Interviewer: The target is a bacterial transferase hexapeptide repeat protein from Bacteroidales: MSSTVLWAAQSITIGNYVKIGANVKVMDTDAHALDFNVRRVREEDAKQKRCAPVVVEDDVLIGVNSIILKGVTIGARSIIGVGSVVTKSVPSDCIACGNPARVVKILNTD

The starting minibinder is: SLNDEDYFIIEIRMRMKKKDVPAFLALAEAEAKKKSETLTFDFKDLGKATVDDDDGRPPAGIDVSIEPDPEGDPNYAFGVITIRYLKQQ

Structure prediction before any mutation:
Amino acid sequence: MSSTVLWAAQSITIGNYVKIGANVKVMDTDAHALDFNVRRVREEDAKQKRCAPVVVEDDVLIGVNSIILKGVTIGARSIIGVGSVVTKSVPSDCIACGNPARVVKILNTD
Amino acid sequence: SLNDEDYFIIEIRMRMKKKDVPAFLALAEAEAKKKSETLTFDFKDLGKATVDDDDGRPPAGIDVSIEPDPEGDPNYAFGVITIRYLKQQ
Repeated sequence: MSSTVLWAAQSITIGNYVKIGANVKVMDTDAHALDFNVRRVREEDAKQKRCAPVVVEDDVLIGVNSIILKGVTIGARSIIGVGSVVTKSVPSDCIACGNPARVVKILNTD
Repeated sequence: SLNDEDYFIIEIRMRMKKKDVPAFLALAEAEAKKKSETLTFDFKDLGKATVDDDDGRPPAGIDVSIEPDPEGDPNYAFGVITIRYLKQQ
């Protein structure tokens, strides 16, 4: 069985006609604070975790085993290659892949 | 007669203090009962998730459940919303 997991702490939006492969994870939070001293104290760790919204625009294809991190917008009609870790927003109409993901091709929409 | 292989599944997971579980359950179940193609689970400070059905099909099922905190904190739990869509040919 395969599923996509959305770990929502602020806002995750999945648009229309989005196709998502198995074992994809979308997270709008670091879940934990960046400062290791803060992580030692559960209450402070929870208070200082960072969140930023994730948006997957219409007609996006997300390849299997990919991870989408906080604050990322994946632009419409773009493709995320299998096994990618998307740490920064991806423009519309392109293919991005890798860890961290990089745009590797511009799709011709003309 | 249907099994897990027939579904595309979206899980929405939200960590919350246990005191917030009743409000989560009430809001999630109320949204799950709506008959719209766009599902919006808005829990304000706890988080928000919006899912549109990209093939125009309604969900085949929506389940709402509570799981223990994976980090073992007895004051926290995860609210889990499982949305099942029938796979299309």

Designer: All structures and binding outcomes here are computed, with no experiment behind them.

Interviewer: Binder D52, in strand 3, forms a backbone hydrogen bond with target I14 and rests against G15 and N16. Does D52I give the target a stronger partner?

Designer: No, a weaker one is predicted, so the start remains the parent sequence. The variant has no reliable pose, leaving no contacts to explain why.

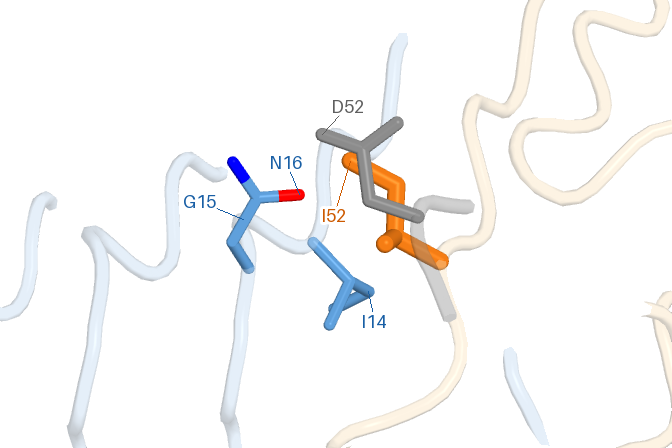
D52I beside target I14, G15 and N16, with the old side chain gray, the new one orange and target residues blue. In every panel, a dashed line is a polar contact in that particular model; the text goes by what most predictions agree on, which may be fewer bonds.

Interviewer: Binder loop residue D54 only grazes target N16 through K19. Is D52I+D54K likely to harm binding?

Designer: No, it is predicted to help, and becomes the parent sequence. I52 keeps the aspartate's contacts, while K54 lies against target N16 and Y17. Since D52I alone loses, D54K makes the difference here, perhaps because lysine reaches farther and removes a negative charge near target K19.

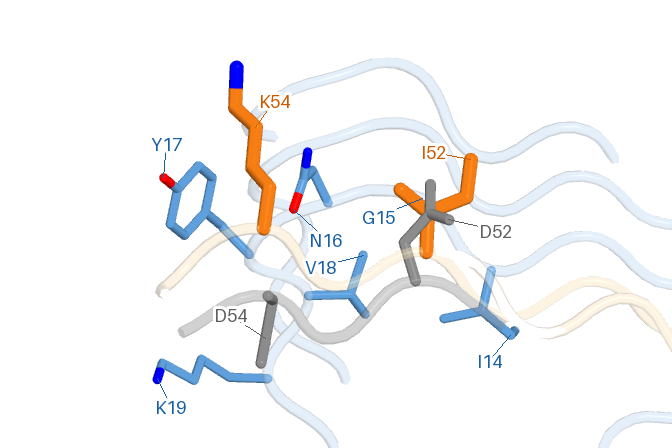
D52I+D54K beside target I14 through K19.

Interviewer: In binder strand 1, F8 touches target I20 and I12 touches target L6. Binder loop residue K48 pairs with the backbone of target Q10 and I12. Can F8E+I12V+K48I out-bind the parent sequence?

Designer: No, it falls far short in the prediction, with no dependable pose. Lost hydrophobic packing may contribute, but no single change can be blamed.

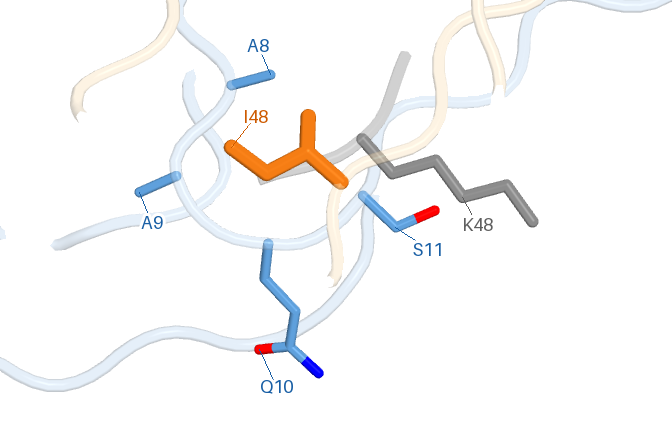
K48I beside target A8 through S11.

Interviewer: Binder F8 still touches target I20, D53 in strand 3 skims target N16, and F78 in strand 5 has no lasting contact. Would F8D+D53I+F78I bind any differently?

Designer: Yes, far more strongly by prediction, and this becomes the parent sequence. D8 has no stable contact, I53 packs against target L6 and I14, and I78 meets target W7. The pose shifts: binder A49 settles on target A8 through Q10, binder K48 loses its backbone bonds, and strand 3 slides its pairing by two residues. The new hydrophobic contacts plausibly help, though no change is isolated.

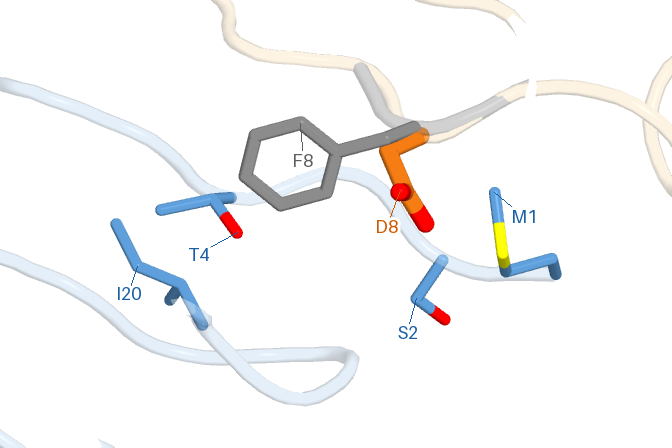
F8D beside target M1, S2, T4 and I20.

Interviewer: Binder loop residue D55 now bonds to the backbone of target G15 and Y17. Does D55L tend to improve or spoil binding?

Designer: Neither, as modelled, so the parent sequence stays. Leucine keeps both bonds, which use main-chain atoms, and adds contact with target V18 to no evident benefit.

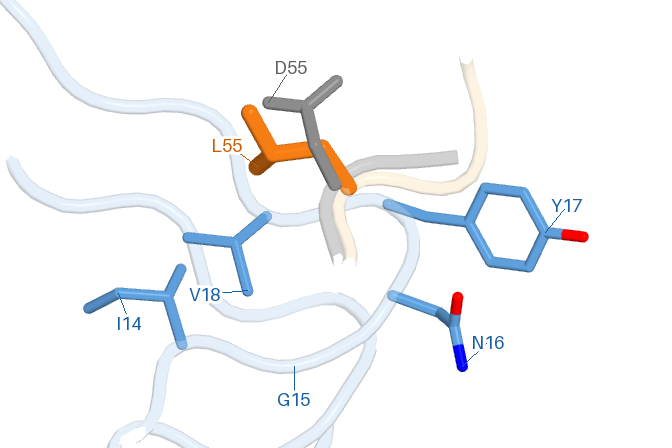
D55L beside target I14 through V18.

Interviewer: In binder strand 1, E11 pairs with target T4 and L6. R13 pairs with target L6 and A8 while leaning on V5 and W7. Does E11S+R13A weaken the interaction?

Designer: No, the predicted interaction is essentially unaffected, and the pair is not kept. The backbone bonds survive, and A13 still touches W7. Strand pairing seems to matter more here than the long, charged side chains.

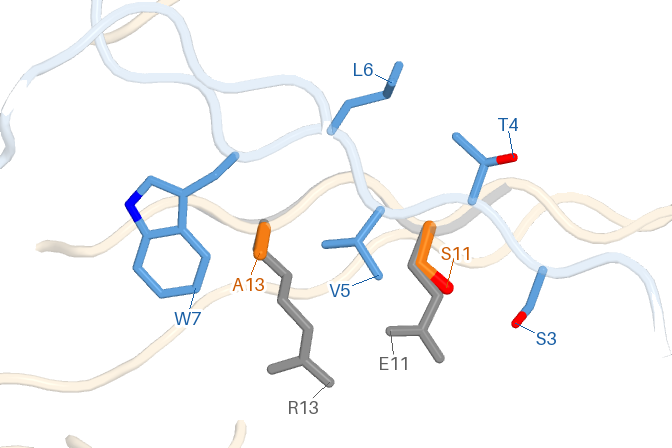
E11S+R13A beside target S3 through W7.

Interviewer: Binder loop residue A49 sits against target A8, A9 and Q10. Does A49Y make a stronger partner?

Designer: No, a much weaker one is predicted. Tyrosine touches the same residues, but binder M14 loses its contact with target A8. The bulky ring probably disturbs a close fit that suits alanine's methyl group.

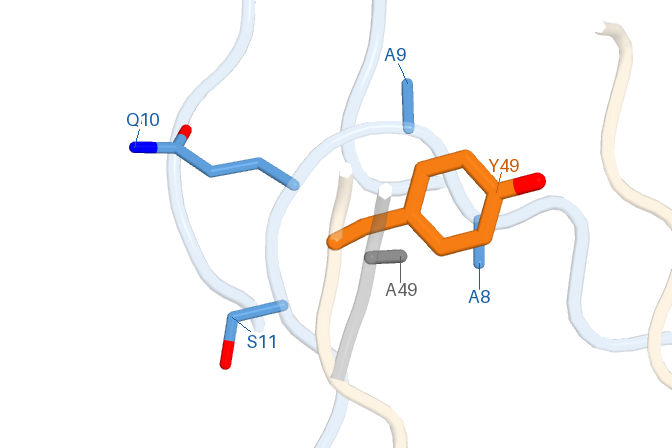
A49Y beside target A8 through S11.

Interviewer: In the binder's loops, D55 pairs with target G15 and Y17, while P68 makes no consistent contact. Is D55I+P68E likely to be harmful?

Designer: No, it is expected to be neutral, and the parent sequence stands. I55 preserves the backbone bonds, and E68 stays unengaged. As with leucine, position 55 appears able to do without its charge.

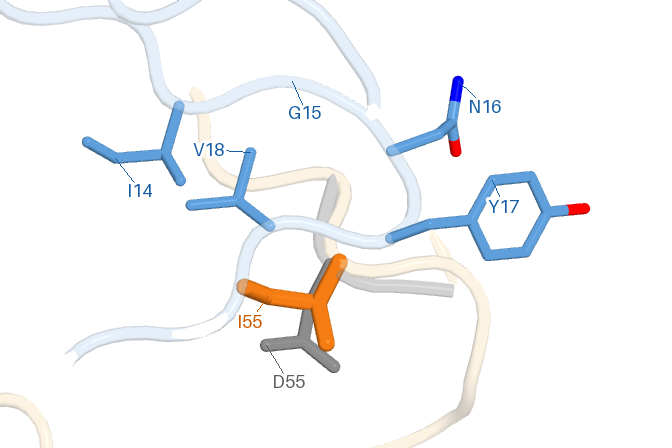
D55I beside target I14 through V18.

Interviewer: Binder R13 lies across target V5 and W7 and pairs with L6 and A8. Can R13K out-bind the parent sequence?

Designer: No, they tie in the prediction, so arginine stays. Lysine reproduces those contacts, presumably because it offers the same backbone and a similar hydrocarbon stem.

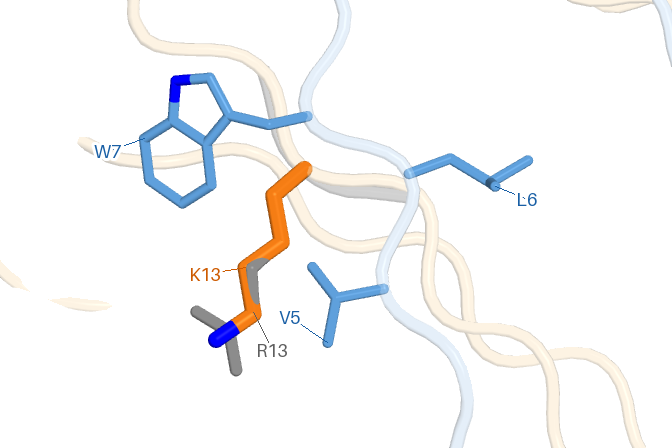
R13K beside target V5, L6 and W7.

Interviewer: Binder loop residue G56 just brushes target N16 and Y17. Would G56L bind any differently?

Designer: Yes, more weakly, as computed. Leucine finds no steady contact, and neighbouring D55 loses its backbone bonds to target G15 and Y17. A new hydrogen bond from binder D8 to target S2 does not compensate. Glycine may permit a loop shape that leucine resists.

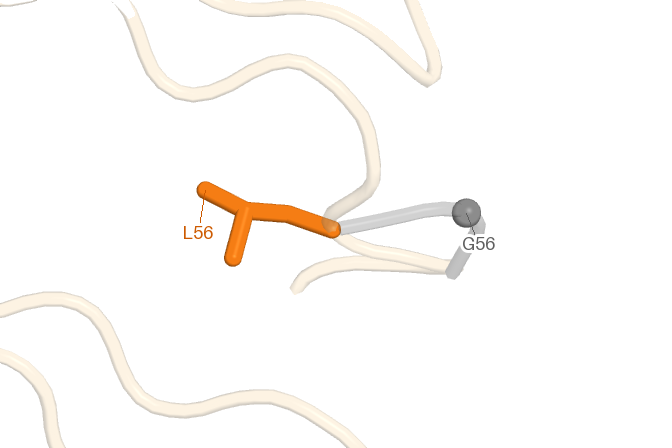
G56L, with the old binder laid onto the new pose.

Interviewer: Binder I12 rests on target L6. Binder K54 pairs with target I14 and touches G15 and N16. Does I12L+K54D tend to improve or spoil binding?

Designer: It spoils predicted binding badly, and no convincing pose remains. Reversing the helpful D54K is a plausible cause, but leucine's different branching could also upset the packing against L6.

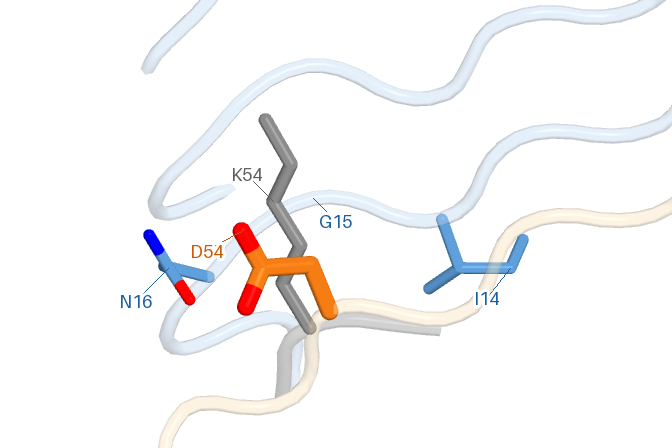
K54D beside target I14, G15 and N16.

Interviewer: Binder I52 pairs with target I12 and I14 and lies against T13, while binder D55 holds target G15 and Y17. Does I52H+D55V weaken the interaction?

Designer: Yes, the modelled interaction weakens. H52 retains the contacts, but V55 only grazes G15 and Y17, although binder K54 gains a backbone bond to target N16. The lost pairing may be the cost. Because position 55 tolerates leucine and isoleucine, hydrophobicity there is an unlikely explanation, and histidine may contribute.

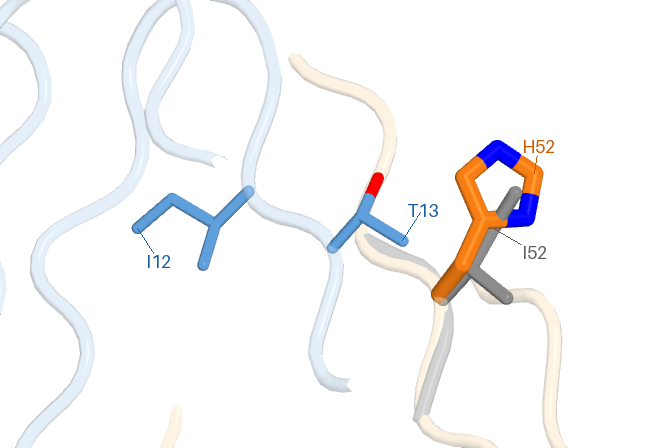
I52H beside target I12 and T13.

Interviewer: Binder K48 has no persistent target contact in the current pose. Does K48L give the target a stronger partner?

Designer: Yes, a stronger one is predicted, and it becomes the parent sequence. L48 makes only glancing contact with target A9, so the contacts do not explain much. Leucine might help settle the loop beside binder A49.

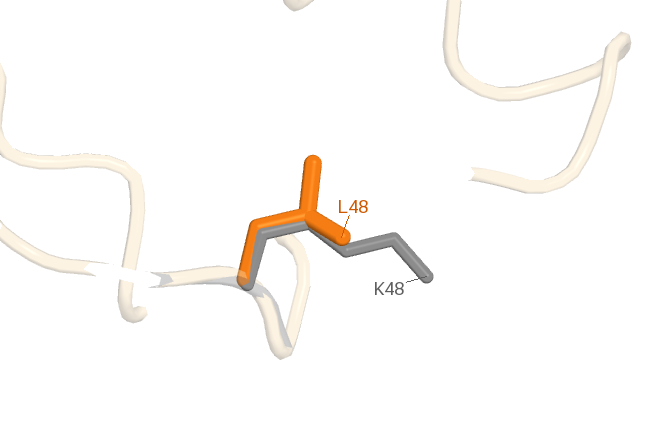
K48L in close-up.

Interviewer: Binder E11 pairs with the backbone of target T4 and L6. Is E11R likely to be harmful?

Designer: No, this step is predicted to be neutral and is not carried forward. R11 keeps the pairing and adds a hydrogen bond to target S3, while binder D73 gains a salt bridge to target R42. Such polar contacts may barely repay the cost of displacing water.

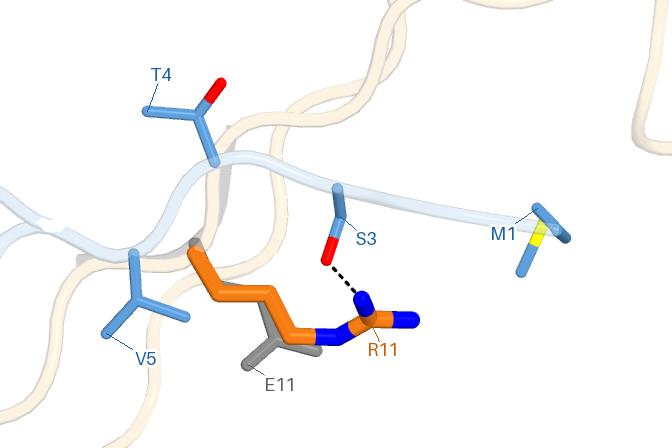
E11R beside target M1, S3, T4 and V5.

Interviewer: Binder R13 covers target V5 and W7, T50 in strand 3 pairs with target Q10 and I12, and K54 meets target I14 through N16. Can R13I+T50M+K54Q out-bind the parent sequence?

Designer: No, its predicted binding falls far short. The new residues keep their predecessors' contacts, yet binder D55 loses its bonds to target G15 and Y17, and binder E71 loses its bond to target R42. The harm may be indirect, and cannot be assigned to one change.

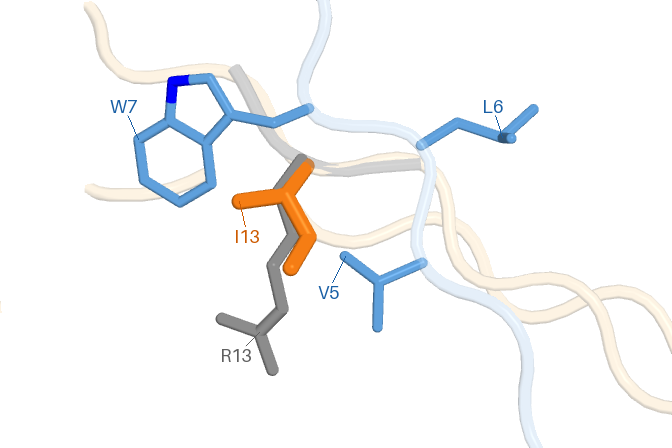
R13I beside target V5, L6 and W7.

Interviewer: Binder I10, in strand 1, touches target L6. In the binder's loops, D55 pairs with target G15 and Y17, and E71 has a backbone hydrogen bond to target R42. Would I10N+D55P+E71L bind any differently?

Designer: Yes, far more weakly by prediction. N10 merely skims target T4, P55 has no steady contact, and L71 hardly reaches R42. Binder I9 also loses its packing on target S3. Asparagine is a poor partner for leucine, and proline lacks a backbone amide hydrogen to donate, so several causes are plausible.

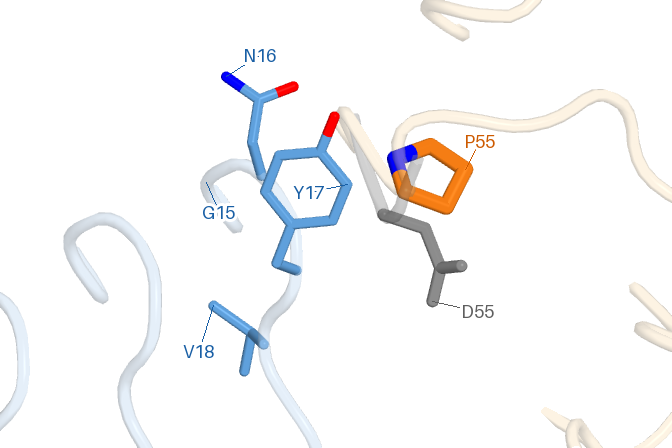
D55P beside target G15 through V18.

Interviewer: Which design ranks best overall?

Designer: The one carrying F8D+K48L+D52I+D53I+D54K+F78I, which has a confidently modelled interface and far better predicted binding than the start: SLNDEDYDIIEIRMRMKKKDVPAFLALAEAEAKKKSETLTFDFKDLGLATVIIKDGRPPAGIDVSIEPDPEGDPNYAIGVITIRYLKQQ

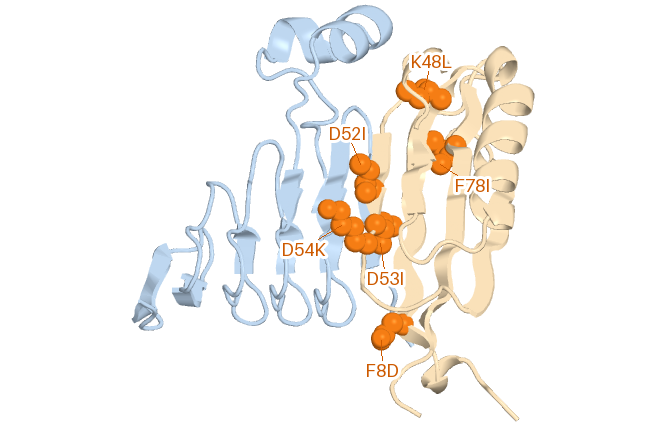
The whole complex, with the target pale blue, the binder pale orange and side chains that differ from the start as orange spheres.

Interviewer: What does this target want from a binder?

Designer: The predictions favor backbone pairing along two stretches. Binder positions 9, 11 and 13 pair with target T4, L6 and A8, while binder 50, 52, 54 and 55 follow the target from Q10 to Y17. Side chains at 11, 13 and 55 can vary considerably, provided that pairing survives.

Around it, they favor hydrophobic packing: binder I10, I12 and I53 on target L6, binder I78 on target W7, binder M14 on target A8, and binder I52 on target T13. In the binder's loops they prefer leucine at 48, a small alanine at 49, lysine at 54 and glycine at 56.

They argue against tyrosine at 49 and leucine at 56. Asparagine at 10, histidine at 52 and proline at 55 also look risky, though each appears only alongside other changes.